# Edits to a minibinder directed at a Bacillales ferredoxin

The starting design was a helical minibinder of 74 residues that lay with its first and third helices against a ferredoxin from Bacillales, at a site made mostly of loops.

Target sequence: MAIYTWVDKETCIACGACGSAAPDIFDYDGDGLAEVFYGGDGNRGVTAIEDDELMNDFQDAQDGCPTDSIKAADKPFSLS

Starting binder sequence: SEARRKALIRELRTVRMRIIKVARETGSDEDPELIKLVDEFNDIADDLYAVMPAKKVRMLKNVMRDAIRAAVAG

Predicted structure:
Amino acid sequence: MAIYTWVDKETCIACGACGSAAPDIFDYDGDGLAEVFYGGDGNRGVTAIEDDELMNDFQDAQDGCPTDSIKAADKPFSLS
Amino acid sequence: SEARRKALIRELRTVRMRIIKVARETGSDEDPELIKLVDEFNDIADDLYAVMPAKKVRMLKNVMRDAIRAAVAG
Repeated sequence: MAIYTWVDKETCIACGACGSAAPDIFDYDGDGLAEVFYGGDGNRGVTAIEDDELMNDFQDAQDGCPTDSIKAADKPFSLS
Repeated sequence: SEARRKALIRELRTVRMRIIKVARETGSDEDPELIKLVDEFNDIADDLYAVMPAKKVRMLKNVMRDAIRAAVAG
């Protein structure tokens, strides 16, 4: 199963929880807001995450986001 | 409403940044300005109960408390 993900920067509070839970998936921009960098995604939500260990980390990050800013789908996003 | 949720989160993020700055500069969780800012944070978080699950609002409060502890510790 593949998961595509991005961070909604409008609601991210820059708490650092997701990068702690999933350091191989999430990094931070210049304002401290989280973003998906895995596979060179650039926070577009178009890079498949399929690895079981990464999936566990992703689930922890998503569960720990207090504003539900980590979005996920089983198909690539089409963000404008 | 989603617009209200986003507006409250933006305000809350601004206050959080100020809290972290004060906590780092003073090295203390007892500074009067920090206490005032924490009260402001909690007031905004209380308004979020109307537009977010209570579990998530509690998580927000816990995340802020942990961030203050870390900032004071250096």

All structures and binding outcomes described here were predicted by computation, and none rests on an experimental measurement.

Binder helix 1 presented Arg5, Lys6, Ile9, Arg13 and Arg16, mainly to the target loop running from Lys9 to Cys15, and also reached target Leu33 and Thr67. Helix 3 presented Lys56, Met59, Leu60 and Val63 to the target segment from Asp63 to Asp68 and to target Ile13 and Cys15. Each mutant was made from, and compared with, the best design so far, termed the reference. Initially this was the starting design.

## L60K

The model indicated that L60K greatly weakened the interface. Binder Leu60, in helix 3, had rested against target Ile13 and Pro66, whereas the lysine mutant could not be placed reliably. A charged amine probably paid a heavy price for shedding water beside these nonpolar residues. The edit was discarded.

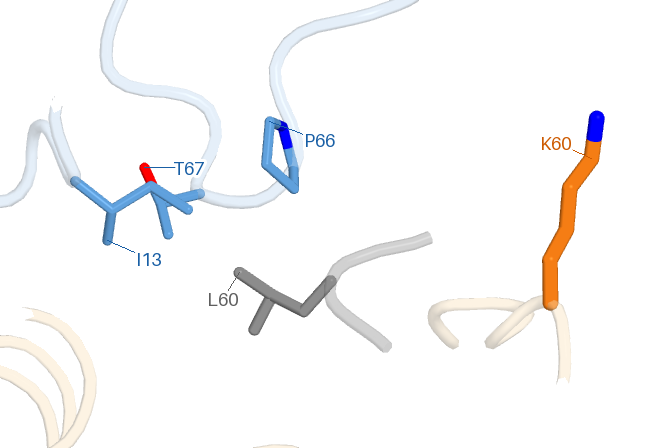
L60K laid onto the reference pose, with the old side chain in gray, the new one in orange and target Ile13, Pro66 and Thr67 in blue. These views use one predicted model apiece and draw its polar contacts as dashes; the text follows the consensus of the predictions, so the two can differ.

## R5T and I9T

The R5T/I9T mutant looked like a large step backward in predicted binding. In binder helix 1, Arg5 had hydrogen-bonded to the backbone of target Thr67, and Ile9 had packed against target Thr11 and Thr67. No dependable pose remained. Threonine may have been too short for either role, although the two effects could not be separated. Neither edit was kept.

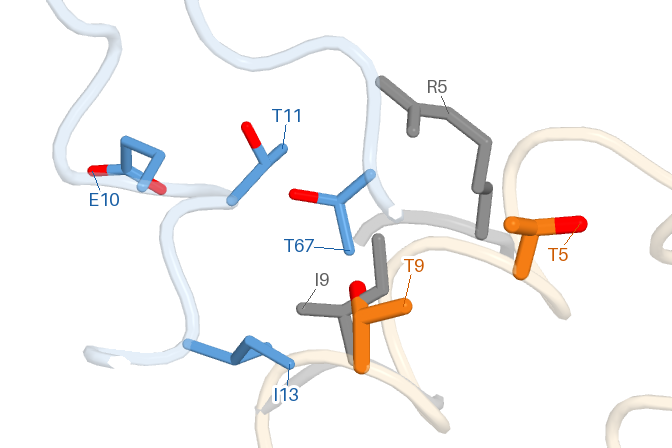
R5T and I9T with target Glu10, Thr11, Ile13 and Thr67.

## M59Y

In silico, M59Y lowered affinity for the target. Binder Met59, in helix 3, had lain over target Gly64 and Pro66, and with tyrosine the binding geometry became uncertain. A rigid ring may have followed this surface less well than a flexible methionine. The reference was unchanged.

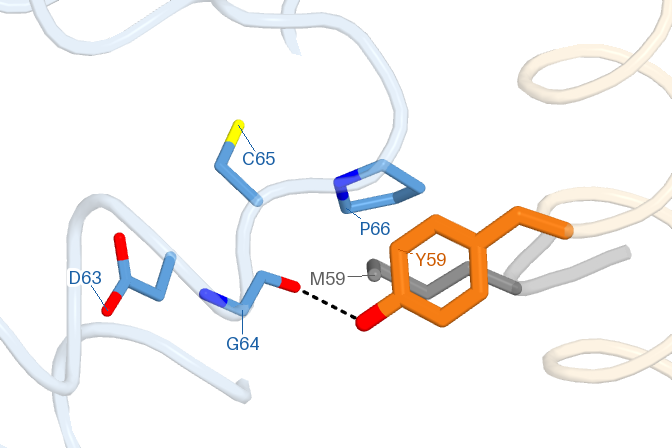
M59Y beside target Asp63, Gly64, Cys65 and Pro66.

## K56M

For K56M, the computed binding verdict was strongly unfavorable. Binder Lys56, in helix 3, had donated hydrogen bonds to the backbone of target Asp63 and Cys65, leaned on Pro66 and Asp68, and formed a salt bridge with Asp68. Methionine offers a similar chain without the charged amine, which probably explains why no convincing complex emerged. Lysine was retained.

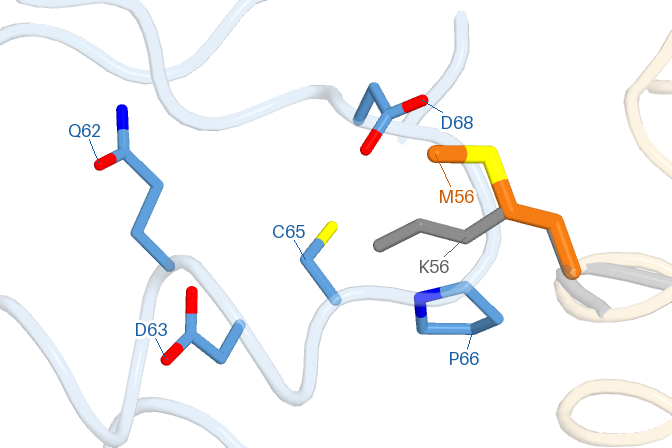
K56M laid onto the reference pose, with target Gln62, Asp63, Cys65, Pro66 and Asp68.

## R5M

Variant R5M, modelled against the target, showed a loss in affinity and was set aside. Binder Arg5 had reached the backbone of target Thr67, but the mutant had no well-defined placement. Methionine cannot donate a side-chain hydrogen bond, so the result suggested that this polar contact near the start of helix 1 mattered.

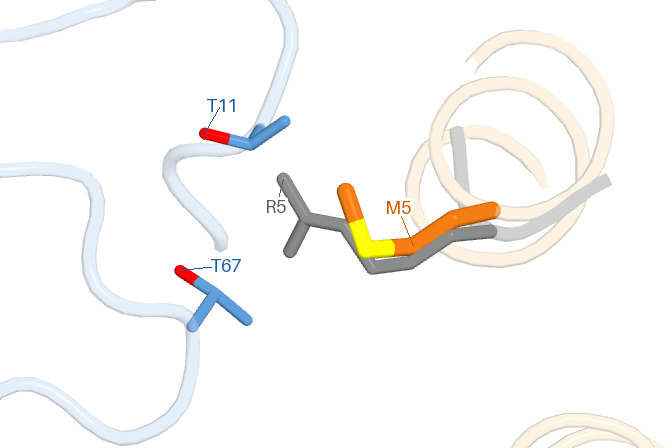
R5M near target Thr11 and Thr67.

## I9M

According to the model, I9M weakened the interface severely. The fit of binder Ile9 against target Thr11 and Thr67 gave way to an uncertain pose. Because both side chains are nonpolar, the compact, branched shape of isoleucine probably counted for more than hydrophobicity alone. Isoleucine stayed.

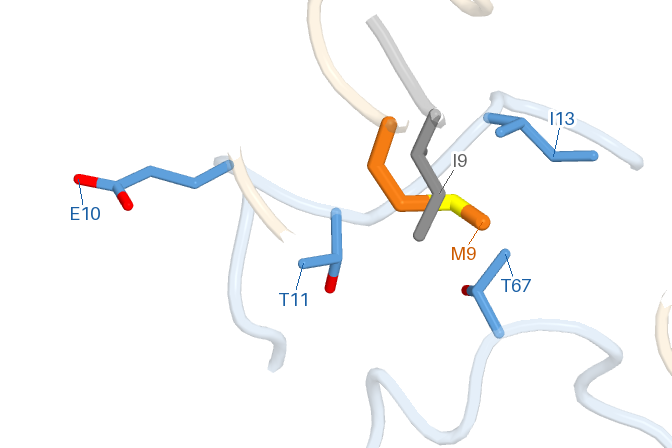
I9M among target Glu10, Thr11, Ile13 and Thr67.

## R13N

The R13N mutant appeared to be a major setback for predicted binding. Binder Arg13, in helix 1, had hydrogen-bonded to the backbone of target Lys9 and Cys12 while lying against Ile13 and Leu33. Asparagine can also donate hydrogen bonds, but is neutral and probably lacked the reach. The mutant did not dock convincingly and was dropped.

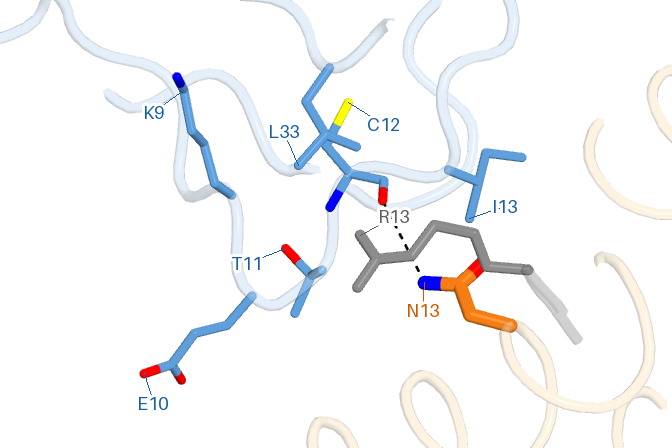
R13N with target Lys9 through Ile13 and Leu33.

## I9M and M52L

In silico, I9M together with M52L sharply lowered affinity and left the pose unresolved. Binder Ile9 had contacted target Thr11 and Thr67, while Met52, in a binder loop, had only grazed target Pro66. I9M had already fared very poorly alone and could account for the result, so the effect of M52L remained unknown. Neither was carried forward.

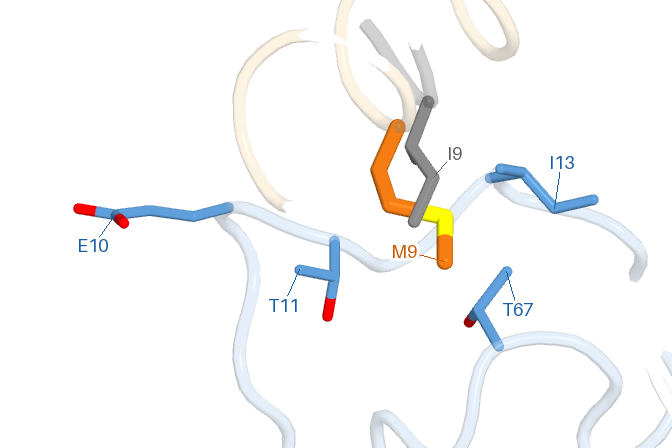
The I9M edit of this pair, with target Glu10, Thr11, Ile13 and Thr67.

## M59N

The predicted binding verdict on M59N was unfavorable. Binder Met59 had covered target Gly64 and Pro66, and no trustworthy arrangement was found with the shorter, polar asparagine. Taken with M59Y, this suggested a preference for a flexible, nonpolar side chain of about methionine's size. The starting design remained the reference.

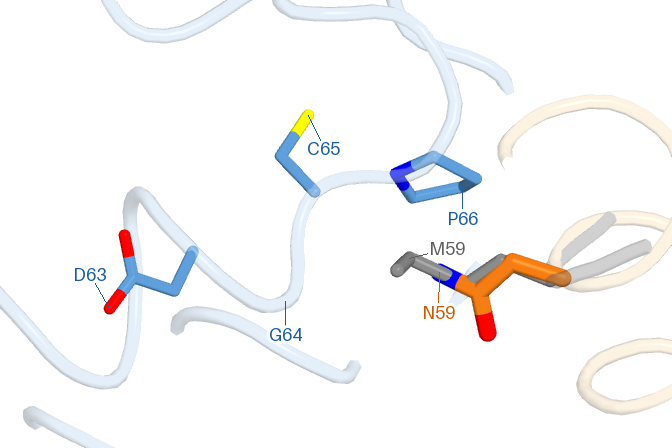
M59N beside target Asp63, Gly64, Cys65 and Pro66.

## E11R

Variant E11R, assessed against the target, gave a gain in predicted affinity. Neither glutamate nor arginine at this position in binder helix 1 made a lasting target contact. Elsewhere, binder Arg5 came close to target Lys71, a pairing of like charges that would not be expected to help. Added positive charge might have suited the acidic target, but the contacts did not explain the gain. The E11R mutant became the reference.

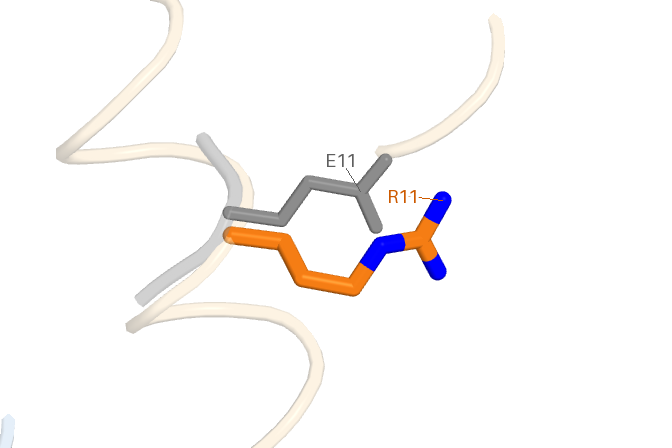
E11R, with no target residue close enough to be drawn.

## R24E

The model indicated that R24E strengthened the interface. Binder position 24, farther along helix 1, had no persistent contact with the target before or after the edit, leaving the cause unclear. The charge moved in the opposite direction from E11R, which argued against a simple benefit from positive charge. The reference now carried both E11R and R24E.

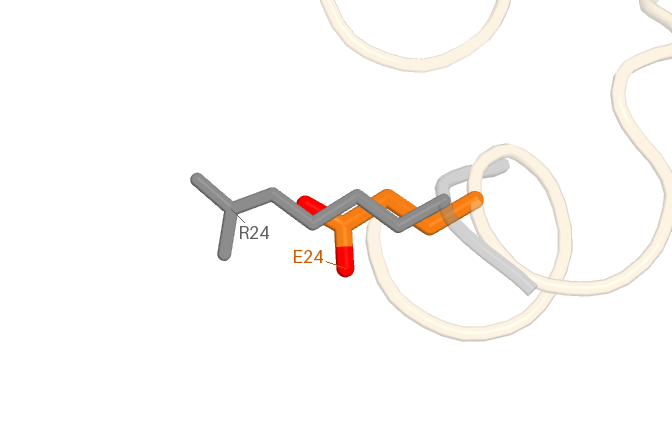
R24E, with no target residue within drawing distance.

## K56L

The K56L mutant looked far poorer than the reference in predicted binding. Binder Lys56 had linked the backbone of target Asp63 and Cys65 with the carboxylate of Asp68, and leucine yielded no reliable complex. As with methionine, a nonpolar side chain apparently could not replace the amine in this oxygen-rich site. The edit was rejected.

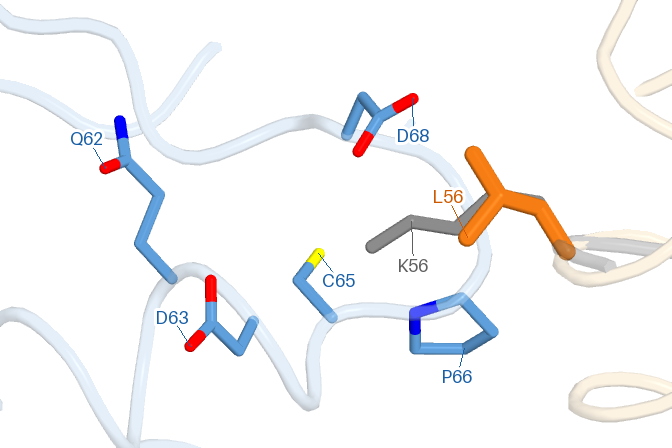
K56L laid onto the reference pose, with target Gln62, Asp63, Cys65, Pro66 and Asp68.

## R13A

In silico, R13A reduced affinity substantially. Binder Ala13 still touched target Ile13, but the hydrogen bonds to the backbone of target Lys9 and Cys12 were gone, as was the packing against Leu33. Together with R13N, this implied that the loop required a long side chain with hydrogen-bond donors at its tip. Arginine was kept.

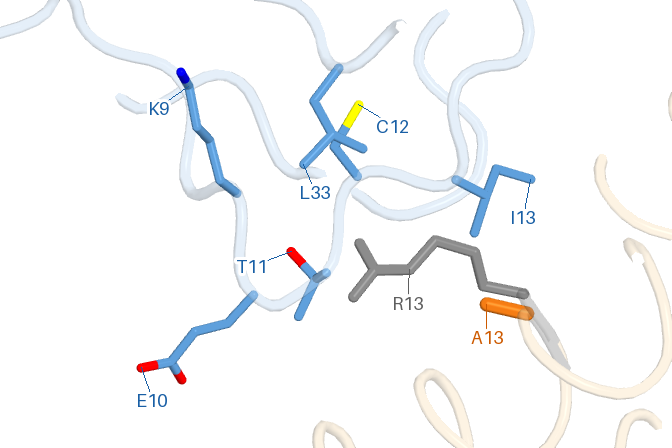
R13A with target Lys9 through Ile13 and Leu33.

## L60M

For L60M, the modelled binding verdict was decidedly unfavorable, with a large loss. In the reference, binder Leu60 sat against target Pro66 and Thr67, whereas the mutant's position was in doubt. Methionine is uncharged, so charge burial could not explain both this result and L60K. Both replacements were longer and unbranched, pointing to a need for the shape of leucine, which was retained.

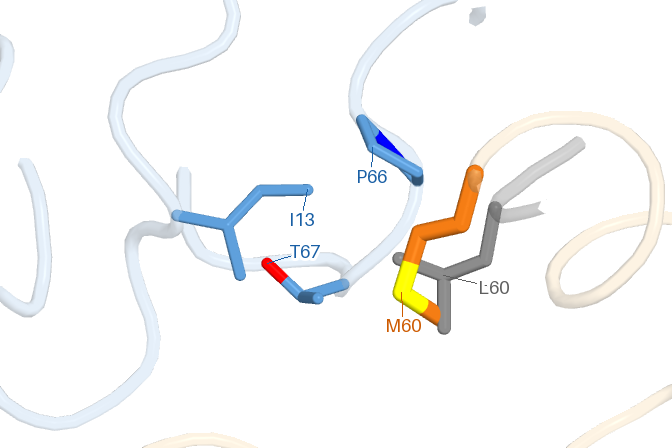
L60M near target Ile13, Pro66 and Thr67.

## R5H and L60V

Variant R5H/L60V, modelled against the target, suffered a large loss in affinity and had no credible pose. Binder Arg5 had bonded to the backbone of target Thr67, despite lying near the positive Lys71, and binder Leu60 had met target Pro66 and Thr67. Both replacements may have fallen short of their partners, but neither was tested alone. The reference stood.

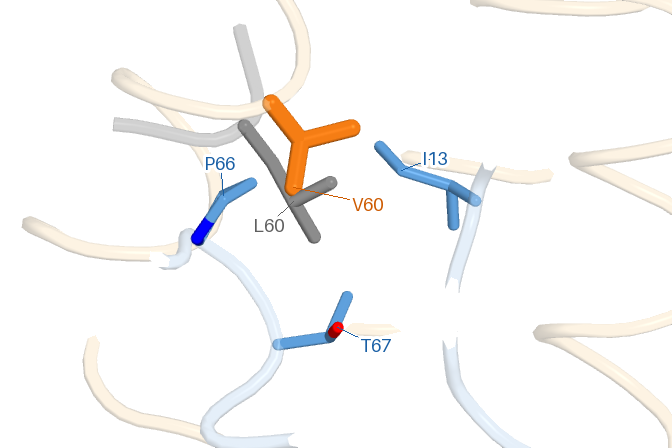
The L60V edit of this pair, with target Ile13, Pro66 and Thr67.

## R16K

According to the model, R16K weakened the interface. In the reference, binder Arg16 of helix 1 hydrogen-bonded to the backbone of target Ile13 and rested on Ile13 and Cys15. Lysine bonded to the backbone of target Ala14 instead and lost that packing. Since charge was conserved, the broad, flat guanidinium group was probably what suited this site. The edit was not adopted.

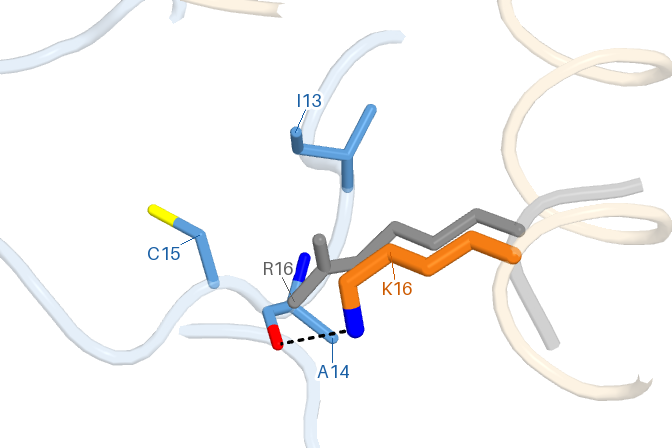
R16K beside target Ile13, Ala14 and Cys15.

## L12W

The L12W mutant looked like a marked step backward in computed binding. Binder Leu12, in helix 1, had only brushed target Ile13, yet with tryptophan the complex could no longer be modelled with confidence. The bulky indole may have crowded the target loop or neighboring binder side chains. Leucine remained in place.

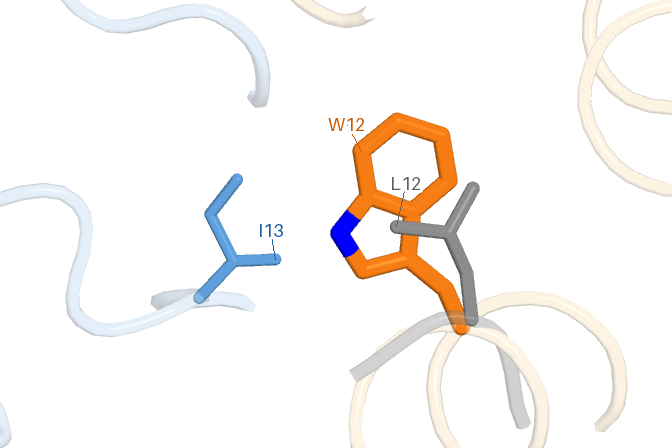
L12W laid onto the reference pose, with target Ile13.

## K61Y and N62D

In silico, K61Y together with N62D raised affinity for the target. Neither position in binder helix 3 engaged the target consistently, before or after editing, but nearby binder Val63 gained packing against target Pro66. A small adjustment in how the helix sat may have been responsible, and neither edit could be credited individually. Both were taken into the reference.

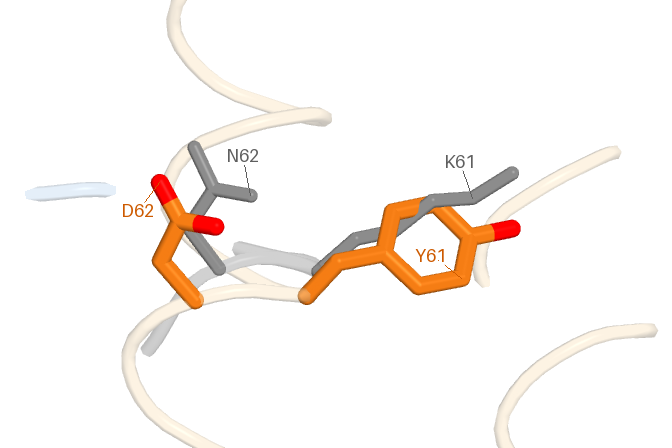
K61Y and N62D, with no target residue near enough to be shown.

## The design carrying E11R, R24E, K61Y and N62D

The best design overall combined these four edits. Its predicted binding was far better than that of the starting design, and its interface was modelled with confidence.

Final binder sequence: SEARRKALIRRLRTVRMRIIKVAEETGSDEDPELIKLVDEFNDIADDLYAVMPAKKVRMLYDVMRDAIRAAVAG

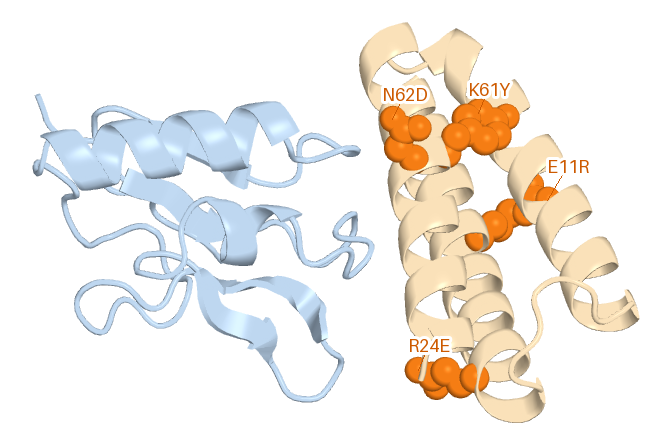
The whole final complex, with the target in pale blue, the binder in pale orange and the side chains that differ from the start as orange spheres.

## What the predictions favored for this target

The predictions favored long, basic binder side chains that reached the target's backbone. These were Arg5 at target Thr67, Arg13 at Lys9 and Cys12, Arg16 at Ile13, and Lys56 at Asp63 and Cys65, with its salt bridge to Asp68. Binder Lys6 also paired with target Asp8 and Glu10 in the final complex, although it was never varied.

The nonpolar contacts appeared to depend on shape. The favored binder residues were a branched Ile9 against target Thr11 and Thr67, a flexible Met59 over Gly64 and Pro66, and Leu60 against Pro66. Binder Val63, also untested, covered target Cys15 and Pro66.

Predicted gains came only from edits outside the direct contacts, at binder positions 11 and 24 and the pair 61 and 62, and followed no common trend in charge. The predictions therefore favored exploring such positions while preserving the binding face. They argued against shortening or neutralizing the basic anchors, exchanging Arg16 for lysine, putting methionine at 9 or 60 or a charge at 60, placing tyrosine or asparagine at 59, and adding the bulk of tryptophan at 12.